Shaping a nanobody against a Prevotella leucine-rich repeat protein

How can one binder cover exposed aromatic rings while also satisfying the acids, bases and hydroxyl groups around them? That is the problem posed by this loop-built site on a leucine-rich repeat protein from Prevotella. All structures and outcomes here are computed, and none has been checked by experiment.

Target sequence: MFRGGSFESLKELGMFGAVELSKEAFKNTTVKESIVIPEGCTDVATGAFDNATVRTIELPSTVSFLSGTCFHEARIDNLIFHGTQPPRIFGYWEFFGAKIKHIYVPDKSVDSYRSANLSPWLEYEPLSKYHS

Starting nanobody: QVQLVETGGGLVQAGGSLRLSCAASGNNFSRLFIGWYRQAPGKQRELVAAINPGGSTEYADSVQGRFTISRDNAKNAVYLQMNSLTPEDTAVYFCNAELFSTDIPGYRYEYWGQGTQVTVSS

Computed backbone of the complex, before any changes:
Amino acid sequence: MFRGGSFESLKELGMFGAVELSKEAFKNTTVKESIVIPEGCTDVATGAFDNATVRTIELPSTVSFLSGTCFHEARIDNLIFHGTQPPRIFGYWEFFGAKIKHIYVPDKSVDSYRSANLSPWLEYEPLSKYHS
Amino acid sequence: QVQLVETGGGLVQAGGSLRLSCAASGNNFSRLFIGWYRQAPGKQRELVAAINPGGSTEYADSVQGRFTISRDNAKNAVYLQMNSLTPEDTAVYFCNAELFSTDIPGYRYEYWGQGTQVTVSS
């Protein structure tokens, strides 16, 4: 649980053995560089990045579900979805008040993410445009 | 348990104003994520305005600048001030509230009011 912390980078998250990123795991957290969520995580739980400030968040290809307030009021420079299929979302509040400069998705998935209606104001860019 | 009751609907001339109220009963009002939705005949229900527990707001493009959502935690009430109304605003308006659990994974409570009719005549 990193709630309310300030960190340089969190690239080795071996403490996540479950399929779900814990509720409010990074709520009110500042990470100057990157959070890389490990492969195998399927669910981004309610509040996971609520009011977080992070330069780059990488979500693994296994993420299939965004819950509740997971990015509510988050400030993110780069949000990377490695999944070729957009995650499911069943509410309004997942991205409420979020400020995300760039969202990168797999190049062939850009149209799929645009059609998924994760939030009406989100714009998607091909992952090849991110310093890959 | 939260119960929501909308009031303030009615008939109004184009260009006029109307104020809707959503009274919430029960505990936890200050934690509620609250939205106003509307549904015109033959159309899908759409979000009009939303307010989070901290008072931050978002609006549909079609009402931006004309409608204002606000909340009064002391009175357990949310309001929708609707100005410069046009016939396109005619709909049943519903109050919706969501309460997200911090203790139970993935759990949320969702509550709807009964709706209140707003009719804008030309």

Numbering runs sequentially along each chain, without an antibody scheme. Initially, binder F33 in CDR1 and F100 in CDR3 both lie against target T69 and W93, while framework L47 touches target Y92. From CDR2, A50 meets target Y92 and W93, and N52 and E58 supply hydrogen bonds. Each step mutates the baseline, the best design so far.

1. What does F33Y+S56R do to the starting design? Predicted affinity decreases. Binder F33 rests against target T69, H72 and W93, whereas S56 in CDR2 only grazes target E73 and F96. The variant has no reliable modelled placement, so its contacts are unknown and either mutation could be responsible.

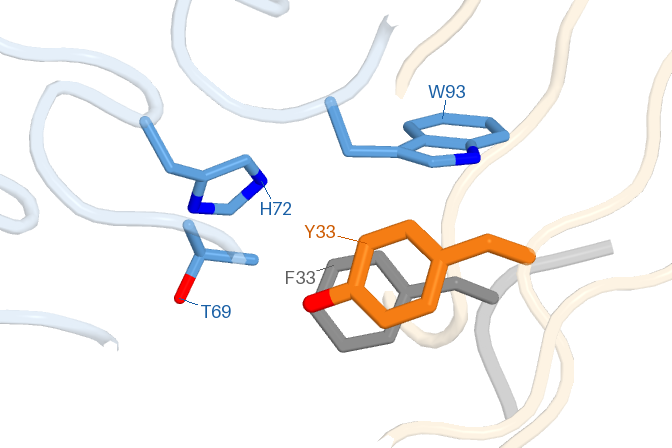
F33Y is shown with the old side chain in gray, the new one in orange, and target T69, H72 and W93 in blue. Dashes in these pictures mark polar contacts in a single prediction; some don't hold up in repeat predictions, and the text doesn't count them.

2. How does F33Y fare alone? It is disfavored by the calculation, with no dependable binding arrangement. Tyrosine adds only a hydroxyl to the ring, which suggests that the space beside target T69, H72 and W93 accommodates that extension poorly.

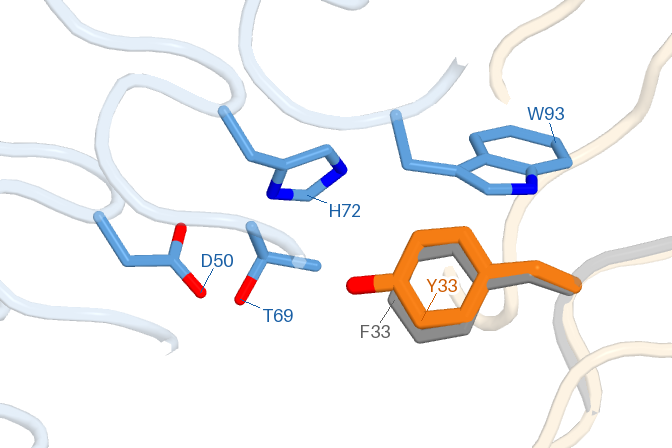
F33Y is laid onto the earlier pose beside target D50, T69, H72 and W93.

3. What follows from F33W+A50L+S56T? Predicted affinity is far lower. Binder F33 and A50 both touch target W93, and both become larger, while the lightly engaged S56 gains a methyl group. Crowding is plausible, but the variant's placement is too uncertain to show it.

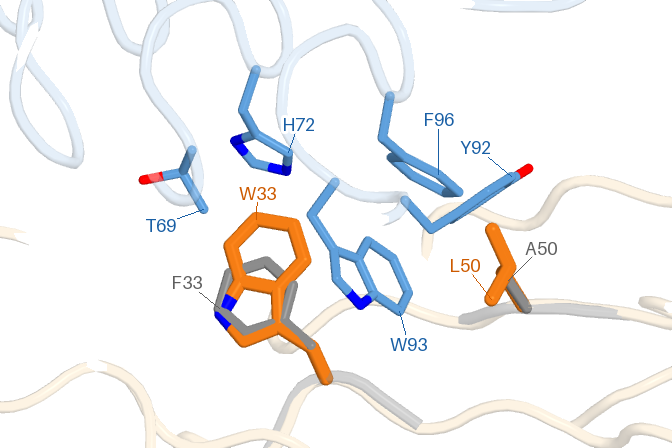
F33W+A50L is overlaid on the earlier pose with target T69, H72, Y92, W93 and F96.

4. How does the design respond to N52L+D103R+G106D? The combination is predicted to be damaging. Leucine cannot reproduce the hydrogen bonds from binder N52 to target H72 and E73. In CDR3, D103 and G106 originally just brush target K23 and T46, respectively. No trustworthy complex emerges, and the charge changes may also contribute.

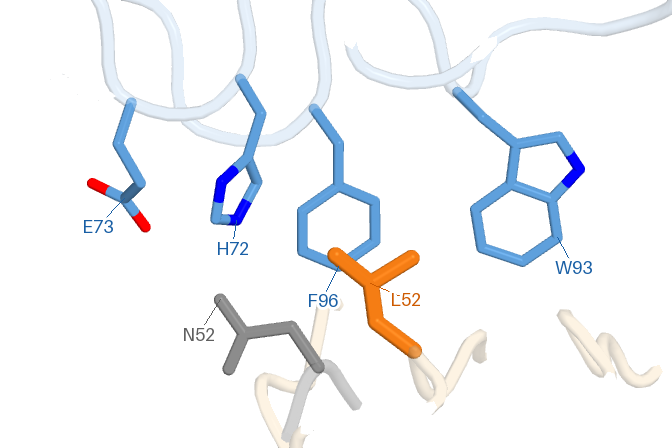
N52L appears among target H72, E73, W93 and F96.

5. What happens with F33M? Predicted affinity decreases sharply, and the nanobody cannot be placed with confidence. Methionine is hydrophobic but flexible, so the surface formed by target T69, H72 and W93 seems to call for a flat ring as opposed to any greasy group.

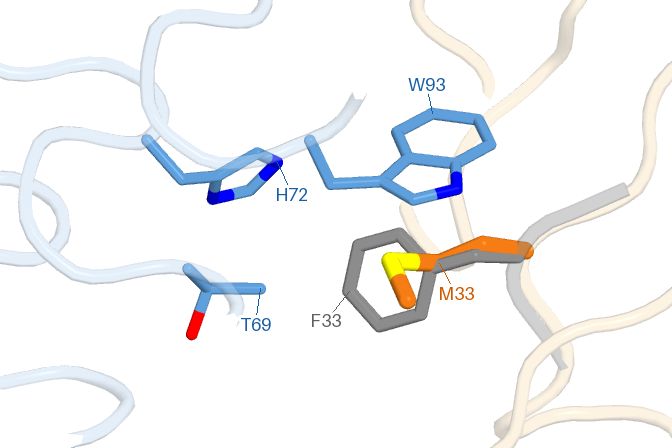
F33M is superimposed on the earlier pose near target T69, H72 and W93.

6. What is the effect of G106R in CDR3? Predicted affinity increases, making this the new baseline. Where glycine hardly reaches target T46, arginine forms a salt bridge with target D43 and lies against F65. Binder S56 also settles against target F96. The gain probably comes from a long side chain reaching previously unused surface.

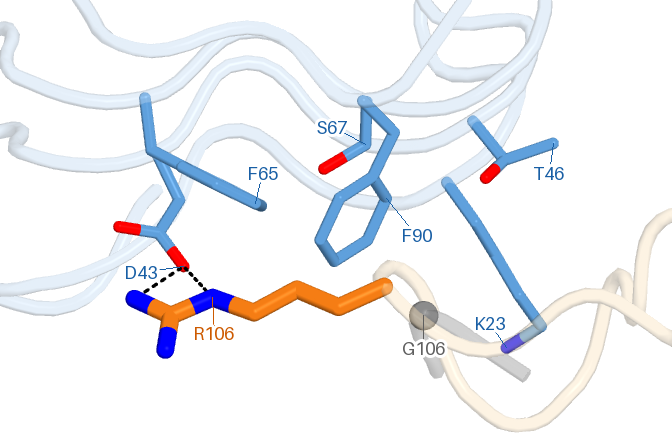
G106R is shown with target K23, D43, T46, F65, S67 and F90.

7. Where does F33L+R106P lead? The pair is strongly disfavored by the calculation. Leucine removes the binder's ring beside target W93, while proline gives up the salt bridge to target D43 and constrains the CDR3 backbone. Either could matter, and there is no reliable structure to distinguish them.

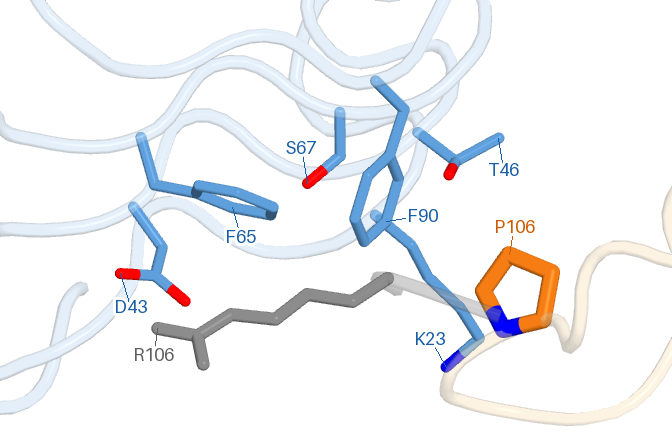
R106P is laid onto the earlier pose near target D43, T46 and F65.

8. And what of F33S+S56I+P105Y? Predicted affinity is much lower, with the binding geometry unresolved. Serine strips away the ring at binder position 33, and isoleucine cannot keep the hydrogen bond that S56 now makes to target E73. Binder P105, which touches target E20 and hydrogen-bonds through its backbone to T46, is also replaced. The costs cannot be separated.

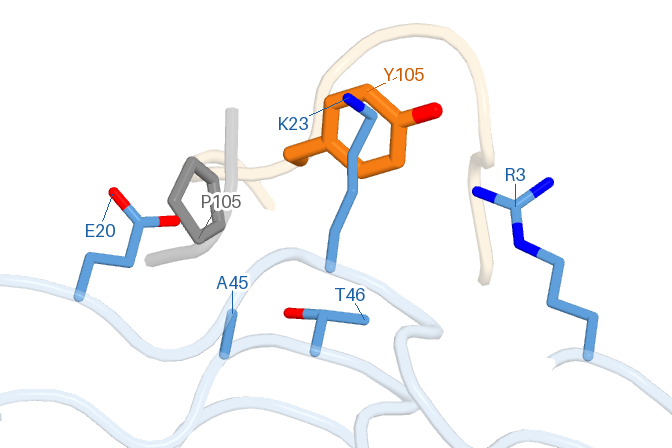
P105Y is overlaid on the earlier pose beside target R3, E20, K23, A45 and T46.

9. How does N52Q+S56R+E98L compare with the baseline? It is predicted to be severely damaging. Binder N52 and S56 both hydrogen-bond to target E73, while E98 in CDR3 skims target W93. Longer side chains might upset the polar geometry of CDR2, although no credible placement is available to test that idea.

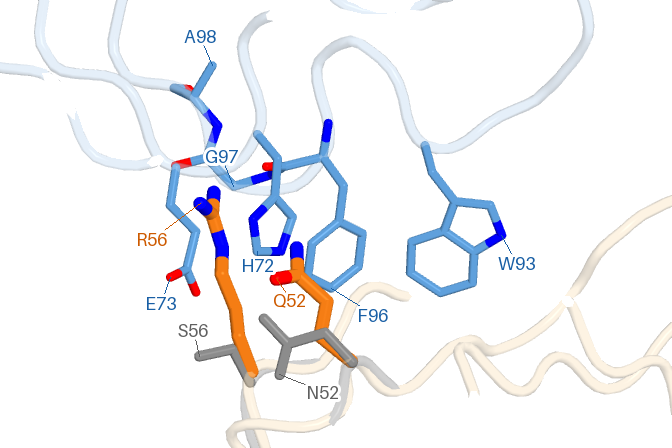
N52Q+S56R is superimposed on the earlier pose with target H72, E73, W93 and F96.

10. What comes of N52T+P105D? Predicted affinity decreases greatly, and the new contacts are uncertain. Threonine is polar but may be too short to bridge target H72 and E73 as asparagine does. Aspartate at binder position 105 could also bring a repelling charge toward target E20.

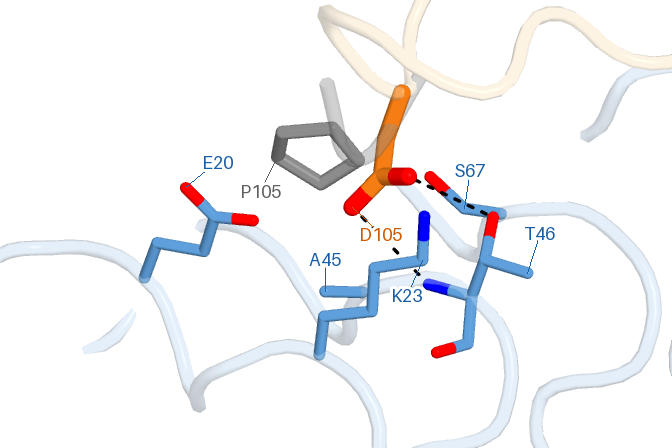
P105D is drawn with target E20, K23, A45, T46 and S67.

11. What if T102R+R106G moves the arginine along CDR3? Predicted affinity is lower. Binder T102 only grazes target K23 and E24, whereas R102 and its neighbor S101 make backbone hydrogen bonds to K23. Glycine, however, loses the contacts with target D43 and F65, and the new bonds apparently do not compensate.

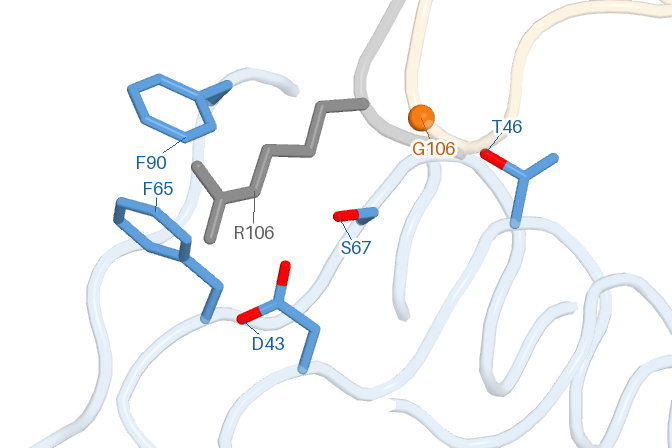
R106G appears beside target D43, T46, F65, S67 and F90.

12. What does E58G do in CDR2? The calculation strongly disfavors it and finds no dependable pose. Binder E58 hydrogen-bonds to target Y92 and the backbone of G97 while resting against F96. Glycine has no side chain to do this and also loosens the backbone, so the glutamate is likely an anchor.

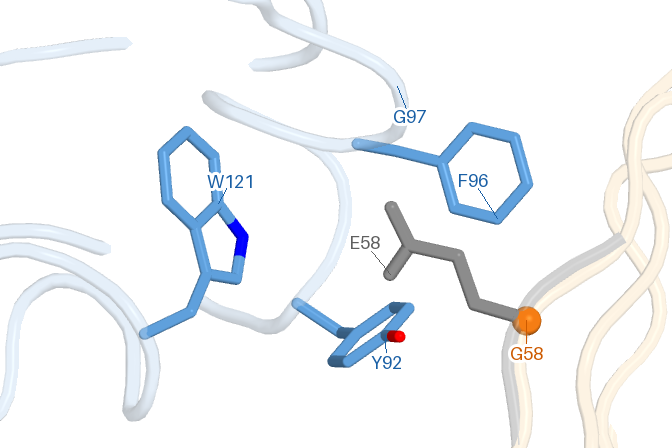
E58G is laid onto the earlier pose with target Y92, F96, G97 and W121.

13. How is R106M received? It is predicted to be tolerated, with little change, and the baseline keeps arginine. Methionine loses the salt bridge but stretches across target D43, V44, A45, F65 and S67, while binder S101 gains a backbone hydrogen bond to target K23. Broader packing seems able to stand in for charge pairing here.

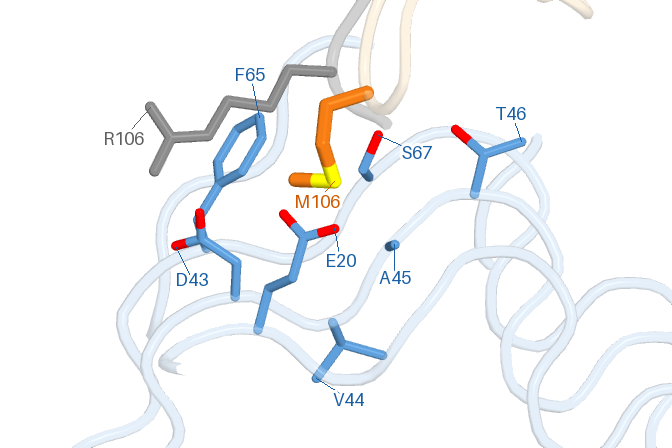
R106M is shown with target D43, V44, A45, F65 and S67.

14. What results from R31K+G54R? Predicted affinity is higher, and both mutations enter the baseline. Binder position 31 in CDR1 has no persistent target contact before or after. In CDR2, arginine replaces an unengaged glycine and forms a salt bridge with target E73, a plausible source of the gain, though it is not tested alone. Binder T102 also gains packing against target K23, and binder R106 against target D43, while nearing the like-charged target R88.

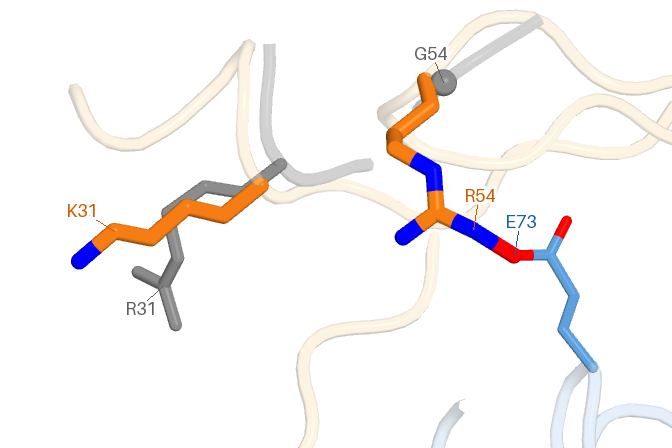
R31K+G54R is shown with target E73.

15. How does F33H+S56N turn out? Predicted affinity is essentially unchanged, so neither mutation is kept. Histidine retains contact with target T69 and W93, consistent with a compact ring fitting here, and binder N52 takes up packing against target H72. N56 preserves serine's hydrogen bond to target E73. Binder R54 adds a salt bridge to target D50 but approaches the positive K27, and binder R106 loses its packing against target D43.

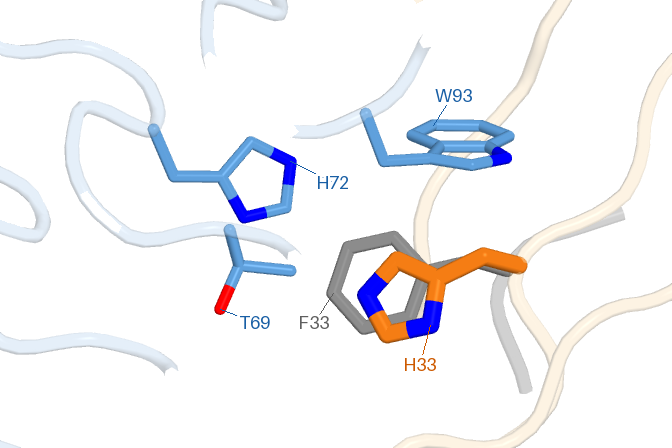
F33H appears beside target T69, H72 and W93.

16. What does S56M+P105D+Y107E bring? The set is disfavored by the calculation. Methionine lies against target E73 and F96 but forfeits serine's hydrogen bond. In CDR3, position 105 trades a faint contact with target E20 for one with K23, and position 107 loses its light touch on target F90. Gains elsewhere, including a hydrogen bond from binder E98 to target W93, appear insufficient.

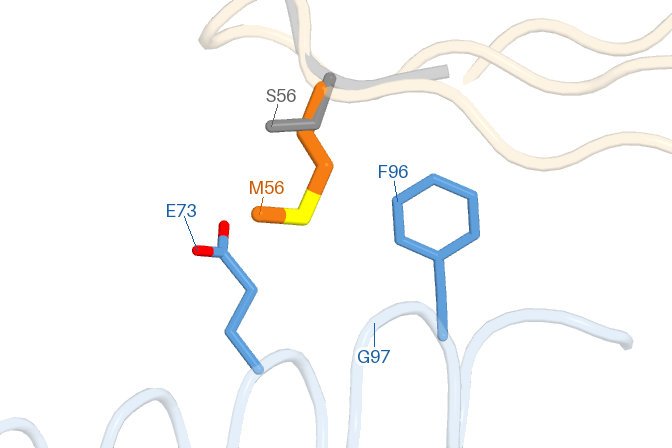
S56M is drawn with target E73, F96 and G97.

17. What happens with F33H+S101D+E110S? The combination is predicted to be advantageous and becomes the baseline. Binder H33 again meets target T69 and W93, with the same shifts at binder N52 and R54 as in step 15. In CDR3, D101 only brushes target K23, much as serine does, and position 110 stays unengaged. These contacts do not explain the gain, and no single mutation can take the credit.

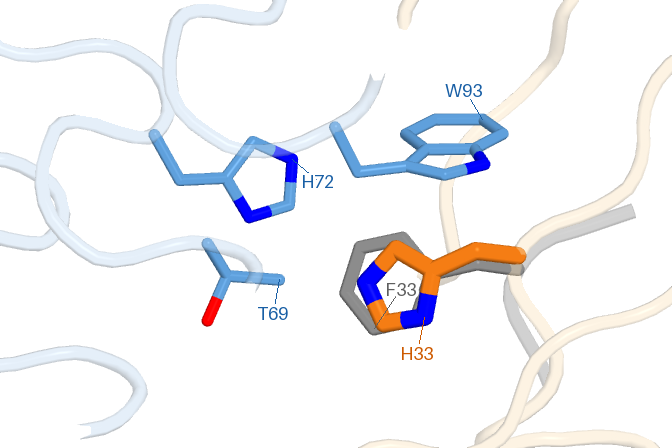
F33H is shown with target T69, H72 and W93.

The best design is that of step 17, carrying R31K+F33H+G54R+S101D+R106 in place of the starting residues, where R106 comes from G106R, together with E110S. Its predicted affinity is far higher than that of the starting nanobody, and its interface is modelled with confidence.

Final sequence: QVQLVETGGGLVQAGGSLRLSCAASGNNFSKLHIGWYRQAPGKQRELVAAINPRGSTEYADSVQGRFTISRDNAKNAVYLQMNSLTPEDTAVYFCNAELFDTDIPRYRYSYWGQGTQVTVSS

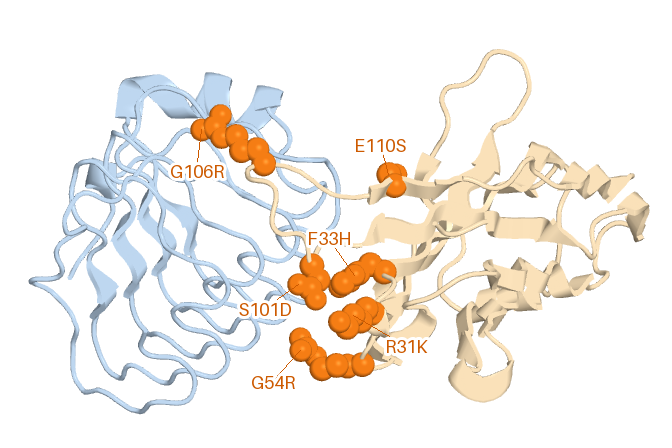
The final complex shows the target in pale blue and the binder in pale orange, with side chains that differ from the start as orange spheres.

What, then, does this target want from a binder? The predictions favor a compact ring, phenylalanine or histidine, at binder position 33 against target T69 and W93. Binder L47, A50, F100 and R108 cover the aromatic surface of target F90, Y92 and W93, although none is tested alone. In CDR2, the favored designs keep E58 against target Y92, F96 and G97, N52 bonded to target H72 and E73, and a small polar residue at position 56.

Around this core, the predictions favor a long side chain, arginine or methionine, at binder position 106 to reach target D43 and F65. The best design also pairs binder R54 with target D50 and E73, and binder T102 and D103 with target K23. The calculations argue against tyrosine or methionine at binder position 33 and glycine at 58 or 106. Enlarging A50, replacing N52 or P105, or putting tryptophan, leucine or serine at 33 also looks risky, though that evidence comes only from combined mutations.